# Interface edits in a minibinder against a DUF6933 domain-containing protein

The binder covered a surface of the DUF6933 domain-containing protein made of a helical face and an adjoining loop. The helices presented aliphatic and aromatic side chains, among them a tryptophan, together with acidic residues. The loop presented prolines, further aromatic rings, charged side chains and backbone groups available for hydrogen bonding.

Target sequence: MIAIQCTQKLLKEVGQEYKEAIIPTYPLGCWHANLLLLDRRKCALFTNDLTRYSFLAPGLKKPDIKNLEEVFRQKLFRSMRLDGFGQQEIERALEEVQEVAFTRTSDRSVLGTMNDMANIIKWAVYDAGGLLNVDIDEMNSKLNRMPIKPLDYGFSVERVGEVLKRQS

Starting minibinder, 84 residues: MKKTKSEEQLEKYFDKLEESFKRGDIDSAEDYAYKFLQIALFFFGDDKEILKAFIENFRKYKDNYKEFSSFLKSFVKFLLERLR

The two are predicted to dock like this:
Amino acid sequence: MIAIQCTQKLLKEVGQEYKEAIIPTYPLGCWHANLLLLDRRKCALFTNDLTRYSFLAPGLKKPDIKNLEEVFRQKLFRSMRLDGFGQQEIERALEEVQEVAFTRTSDRSVLGTMNDMANIIKWAVYDAGGLLNVDIDEMNSKLNRMPIKPLDYGFSVERVGEVLKRQS
Amino acid sequence: MKKTKSEEQLEKYFDKLEESFKRGDIDSAEDYAYKFLQIALFFFGDDKEILKAFIENFRKYKDNYKEFSSFLKSFVKFLLERLR
């Protein structure tokens, strides 16, 4: 089981909350999710607690939000494949996310990183003239290739690679 | 010519960094330099050598405002030339 820690606004829309504390045993098992309103469209930003690996799921409709774990799995798979991770590495990460619990947020450092990313995303959407003009895959790649202070200014994509190599 | 939002934010954080240096506020200067670097690399480059150079000089000169200010001016000039 993995944990996705959601903002209160996102939890209300998901309609499910796991009230017990969850301590995932996998290094990539703890995530945060934040609901963003971009160009009047609902989007979810997902960020891994350990690696700060992040991706935006754009244009979510009510069925997507009610099935947010599947949105998460599909976008994680796509993001990792586009970042050049091998099939075995992706399969290991996806095994960690087979069961998902939605809980309240508890990590201000992760939320701080996500707030910085949200601002950058908003500026990118503005410069493109709207959300539909943004190459989401390219944007997600860049989010994971910018300096992250809690990672000693490292890149999230490289930290994921280090974690997955340690496990092989 | 109309500035993009990313150009506007890059200039904003450079100005805030310079103001923080003038008043000797090291913690704010570090925060603004960090945000400036994120914007610079996200919108204007993905070159790890730029990141490496910035971090190396920041760590070397963070307690010497004159040296760091000189580095930062050169770094910002380099980035702005890439916009043209």

All structures, and all effects on binding, were predicted by computation at the interface and were not measured. Each mutant was built from the best design so far and compared with it.

In the starting model, binder helix 1 lay against target Trp123, Tyr126 and Asp127. Helix 2 spanned the helical face and the loop, and helix 3 met the loop around target Pro147, Tyr153 and Phe155.

## Helix 2 and the target loop

Tyr34Asn/Phe43Tyr/Lys48Arg appeared to compromise predicted binding. Tyr34, on binder helix 2, had rested against target Ile148, Lys149 and Tyr153 and hydrogen-bonded to the Lys149 backbone. The shorter asparagine lost both Ile148 and that bond. Further along the helix, Phe43 had covered target Ile120, Trp123 and Ala124, whereas tyrosine only grazed Asp127, perhaps because its hydroxyl suited that nonpolar patch poorly. Arg48, on helix 3, preserved the salt bridge to target Glu158. New contacts from binder Glu30 to target Lys149 and from binder Gln38 to target Met146 did not compensate. The aromatic positions were the likelier sources of the loss, although their effects could not be separated.

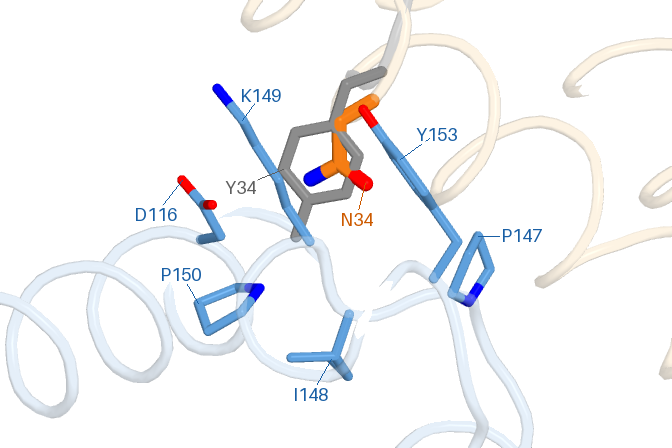
Binder edit Tyr34Asn, with the old side chain in gray, the new one in orange and target residues, including Ile148, Lys149 and Tyr153, in blue. These views use one predicted model apiece and draw its polar contacts as dashes; a bond that most other predictions lack is treated as absent in the text.

With Glu30Leu, the binder was predicted to grip the target about as well as the starting design did. The helix 2 glutamate had hydrogen-bonded to target Tyr153. Leucine made no lasting contact, while binder Arg59 came to lie against that tyrosine. The hydrogen bond therefore seemed dispensable or readily offset, and the edit was not kept.

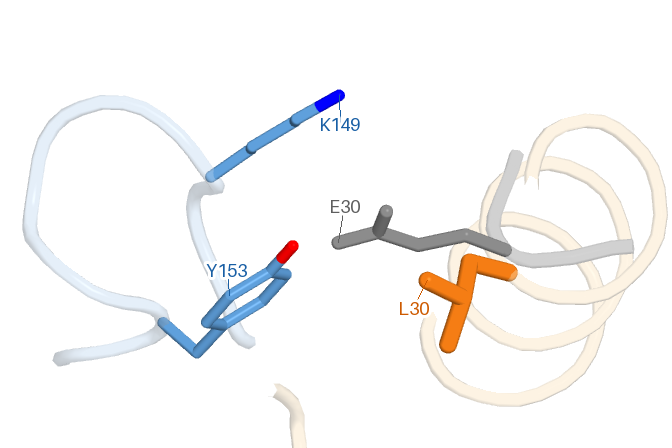
Binder edit Glu30Leu near target Lys149 and Tyr153.

## Helix 1 and the Trp123 surface

For Lys5Ile, the prediction was essentially no effect on binding. Lys5, near the start of binder helix 1, had leaned on target Trp123 and Tyr126 and formed a backbone hydrogen bond to Asp127. Isoleucine kept these interactions and added packing against Asp127. The target's rings probably used only the hydrocarbon part of the lysine, which isoleucine could replace. The starting design remained the best design so far.

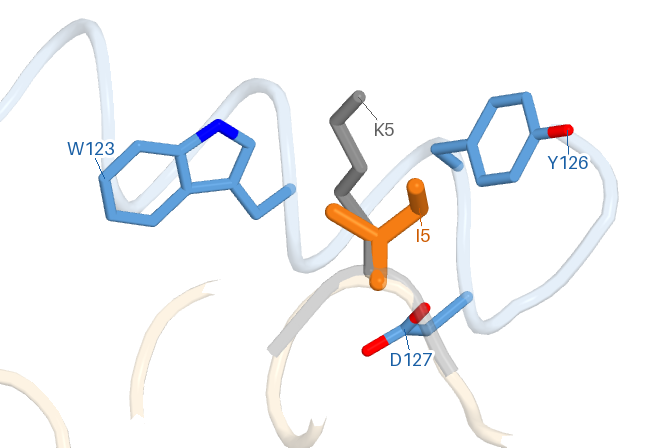
Binder edit Lys5Ile beside target Trp123, Tyr126 and Asp127.

In silico, the affinity of the Lys5Asn/Lys48Tyr/Arg59Tyr mutant declined relative to the starting design. Asn5 retained the contacts of the lysine, although neighbouring binder Thr4 lost touch with target Asp127. On helix 3, Tyr48 gave up the salt bridge to target Glu158 and merely brushed Phe155, and Tyr59 exchanged the salt bridge to target Asp152 for contact with Tyr153. Removing positive charge opposite these acidic residues may have been costly, but no single edit could be blamed. None was retained.

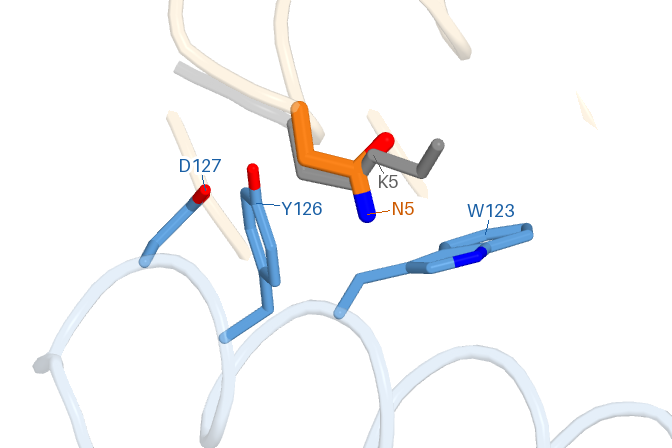
Binder edit Lys5Asn beside target Trp123, Tyr126 and Asp127.

## The helical face and its margins

Tyr34Arg/Phe42Tyr/Phe43Thr was predicted to impair binding severely. Arg34 left the target loop and formed a salt bridge with target Asp116. Binder Phe42 had nestled among target Ile120, Met139, Lys142 and Leu143. Tyrosine there lost Leu143, but reached Trp123, Ala124 and Met146 and added a backbone hydrogen bond to Lys142. Thr43, much smaller than the ring it replaced, only skimmed target Trp123. The new interactions apparently could not make up for the loss of the original aromatic packing, though the share of each edit was unresolved.

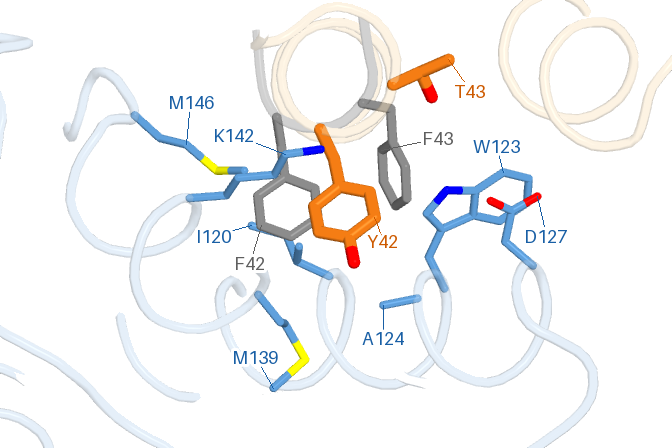
Binder edits Phe42Tyr/Phe43Thr among target residues including Ile120, Trp123, Ala124, Met139 and Lys142.

Lys48Arg on its own seemed not to matter for modelled binding and was not carried forward. Arginine maintained the salt bridge to target Glu158 and also touched Phe155, so either long, positive side chain appeared adequate. This suggested that the earlier decline of Tyr34Asn/Phe43Tyr/Lys48Arg arose at position 34, position 43 or both.

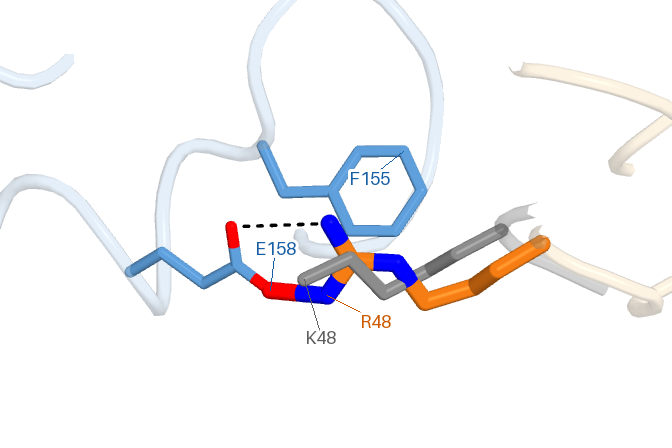
Binder edit Lys48Arg with target Phe155 and Glu158.

According to the calculation, Ile39Phe compromised binding. Both side chains lay against target Trp123 from helix 2. Elsewhere, binder Tyr13 gained a hydrogen bond to target Asn119, and binder Thr4 parted from target Asp127. The bulkier ring may have nudged helix 1 aside, but the contacts of position 39 itself did not explain the decline. Isoleucine stayed.

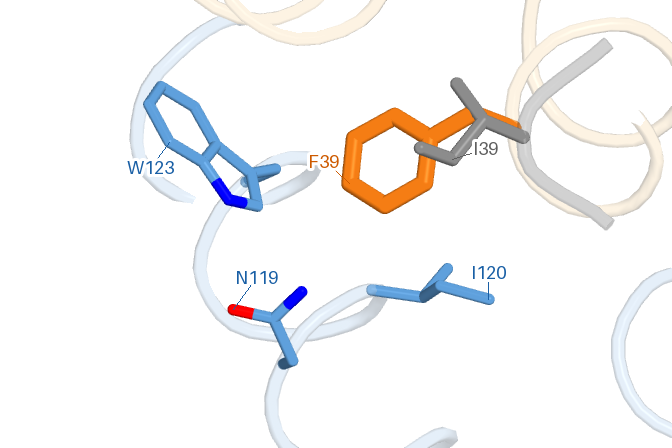
Binder edit Ile39Phe with target Asn119, Ile120 and Trp123.

## Polar contacts and the rim

With Arg59His, the modelled grip on the target was about the same. The helix 3 arginine had formed a salt bridge with target Asp152, and the shorter histidine found no stable partner. Exposed ion pairs compete with water and often contribute little, which may have applied here. Loss of this bridge alone was thus unlikely to explain the decline of the mutant containing Arg59Tyr. The arginine was kept.

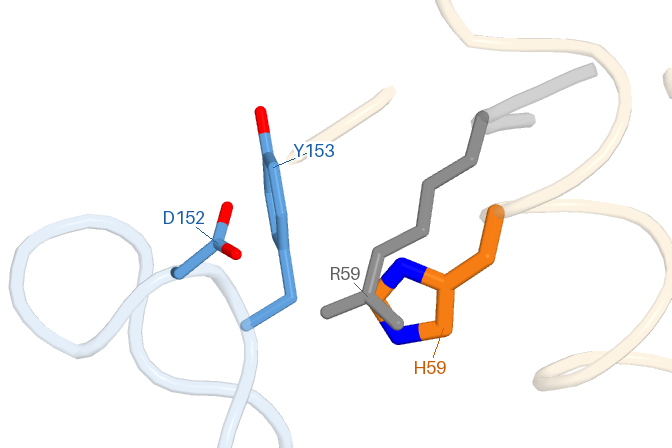
Binder edit Arg59His near target Asp152 and Tyr153, with the old binder superimposed on the new pose.

The prediction for Gln38Lys was reduced binding. Gln38, on helix 2, had hydrogen-bonded to the backbone of target Pro147. Lysine lost that bond, lay along Met146 and Pro147, and formed a salt bridge with target Asp116. Binder Lys35 already paired with Asp116 in the starting design, so another cation probably added little, whereas the neutral amide seemed well matched to the loop backbone. The edit was discarded.

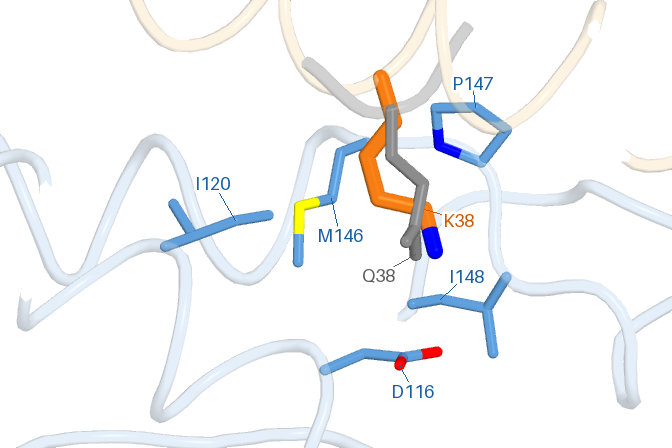
Binder edit Gln38Lys with target residues including Asp116, Met146 and Pro147.

The computed affinity of the Lys2Asn mutant was on par with that of the starting design. Neither residue made a persistent target contact from the binder's N-terminal loop, consistent with a position outside the interface. The edit was not adopted.

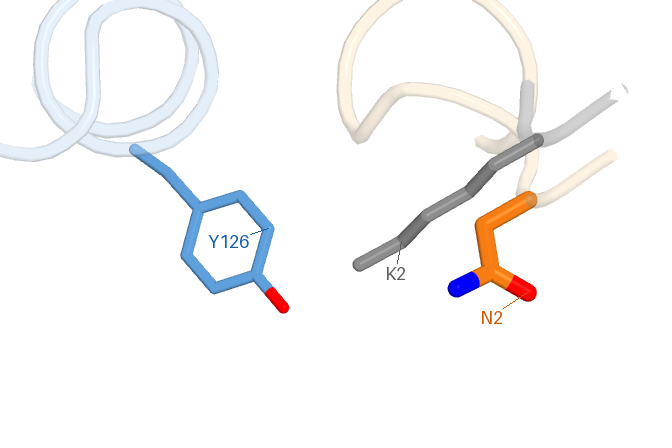
Binder edit Lys2Asn with target Tyr126.

## The Pro147 and Tyr153 surface

Ile55Phe made no appreciable difference to predicted binding. The helix 3 isoleucine had touched target Tyr153, and phenylalanine extended the contact to Asp152. The site seemed to have room for a ring, but added nonpolar surface beside a charged residue presumably offered little. The starting design was still the best design so far.

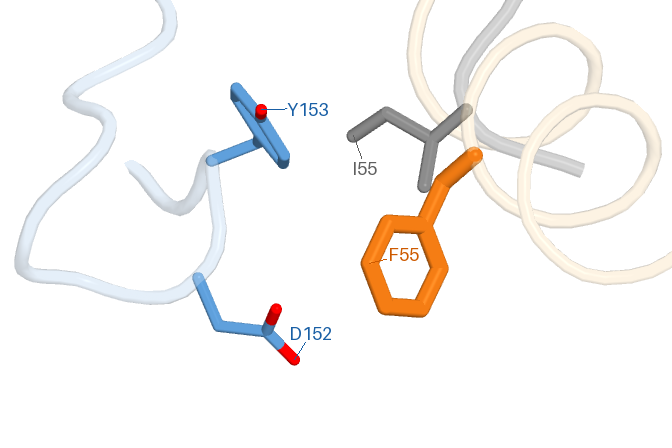
Binder edit Ile55Phe beside target Asp152 and Tyr153.

Lys5Leu/Leu41Tyr/Tyr61Pro seemed to help modelled binding, and this mutant became the best design so far. Leu5 reproduced the lysine's contacts with target Trp123, Tyr126 and Asp127. Position 61, in a binder loop, had no stable target contact before or after. On helix 2, Leu41 had reached only target Pro147, whereas tyrosine spread across Met146, Pro147 and Phe155. Binder Phe42 also gained a backbone hydrogen bond to target Lys142 and binder Ile55 met Pro147, while binder Glu30 lost its bond to Tyr153. Aromatic rings pack well against proline and methionine, making Tyr41 a plausible contributor, but no mutant isolated it. All three edits were carried forward.

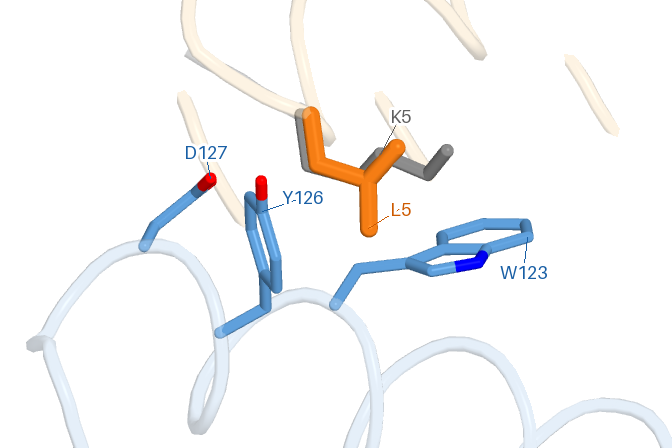
Binder edit Lys5Leu beside target Trp123, Tyr126 and Asp127.

On this new background, Ile55Leu appeared neutral for predicted binding and was not kept. Isoleucine now lay against target Pro147 and Phe155. Leucine held only Pro147, while binder Arg59 gained contact with target Tyr153. Together with Ile55Phe, this suggested that position 55 tolerated hydrophobic side chains of different shapes.

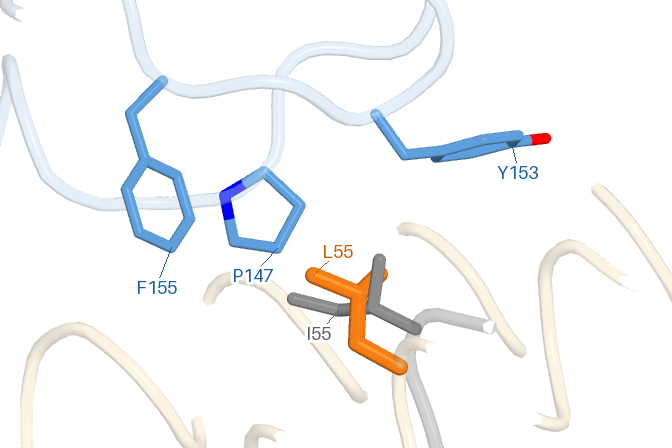
Binder edit Ile55Leu with target Pro147, Tyr153 and Phe155.

With Tyr41His/Phe42Leu/Phe43His, the binder was predicted to grip the target far worse than the best design so far. His41 hydrogen-bonded to the backbone of target Lys142 and Arg145 and lay against Arg145 and Met146, but gave up Pro147 and Phe155. Leu42 kept target Ile120 and Lys142 while losing Met139, Leu143 and Met146. His43 retained only target Ala124. Binder Glu30, Asp31 and Gln38 gained interactions with target Tyr153, Lys149 and Met146, respectively, without rescuing the mutant. Taken together, the smaller or more polar side chains probably left too much of the target's hydrophobic surface uncovered.

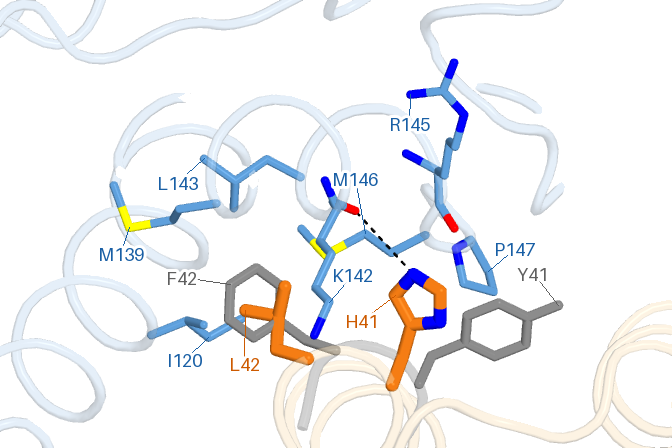
Binder edits Tyr41His/Phe42Leu among target residues including Ile120, Lys142, Arg145, Met146 and Pro147.

For Phe58Met, the prediction was enhanced binding, and the mutant became the best design so far. Both side chains met target Tyr153 from helix 3, and binder Glu30 gained a salt bridge to target Lys149. Flexible methionine may have fitted the tyrosine better or let nearby residues settle against the loop. The gain belonged to this edit, although the contacts did not establish its mechanism.

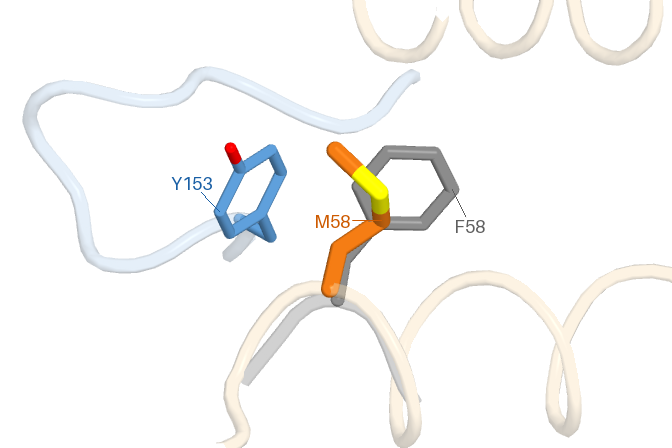
Binder edit Phe58Met beside target Tyr153.

In silico, the affinity of the Phe21Val/Asp46Glu/Met58Phe mutant fell below that of the best design so far. Binder positions 21, in helix 1, and 46, in a loop, had no lasting target contact in either form, and the restored Phe58 still touched target Tyr153. Reversal of the favorable methionine edit probably contributed. A smaller residue at position 21 might also have loosened the binder's own packing, but this was not tested separately.

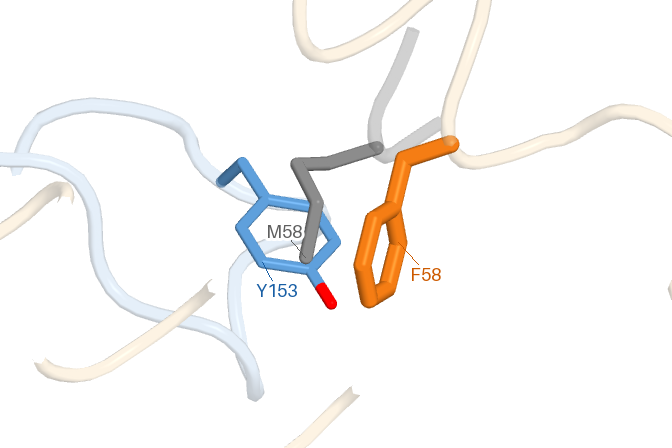
Binder edit Met58Phe beside target Tyr153.

## The interface as a whole

The best design overall carried Lys5Leu/Leu41Tyr/Phe58Met/Tyr61Pro. It was predicted to bind better than the starting design, and its interface was modelled with confidence.

Final sequence: MKKTLSEEQLEKYFDKLEESFKRGDIDSAEDYAYKFLQIAYFFFGDDKEILKAFIENMRKPKDNYKEFSSFLKSFVKFLLERLR

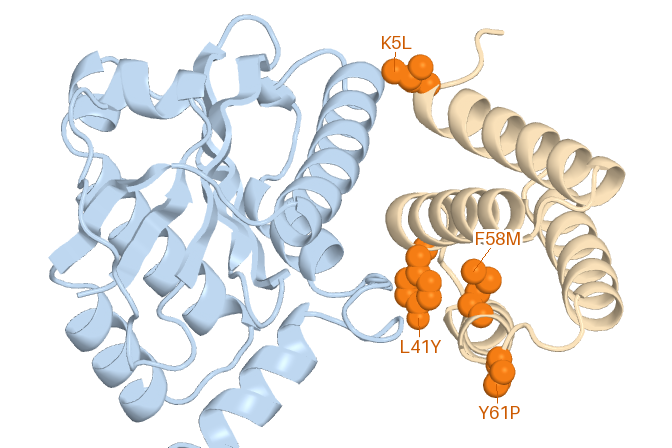
The final complex, with the target in pale blue, the binder in pale orange and the side chains that differ from the start as orange spheres.

The predictions favored an interface carried by large aromatic side chains on binder helix 2. Tyr34 lay on target Ile148, Lys149 and Tyr153, and Tyr41 covered Met146, Pro147 and Phe155. Phe42 sat among target Ile120, Met139 and Leu143, and Phe43 covered Ile120, Trp123 and Ala124. The evidence for these rings came from combined edits. Single edits favored glutamine over lysine at binder position 38, facing the Pro147 backbone, isoleucine over phenylalanine at 39, beside Trp123, and methionine over phenylalanine at 58, against Tyr153.

Binder positions 2, 5, 30, 55 and 59 tolerated the single edits tried, and position 48 accepted either lysine or arginine opposite target Glu158. The predictions disfavored replacing several helix 2 rings with smaller or more polar residues, and trading contacts with the target loop for a salt bridge to Asp116.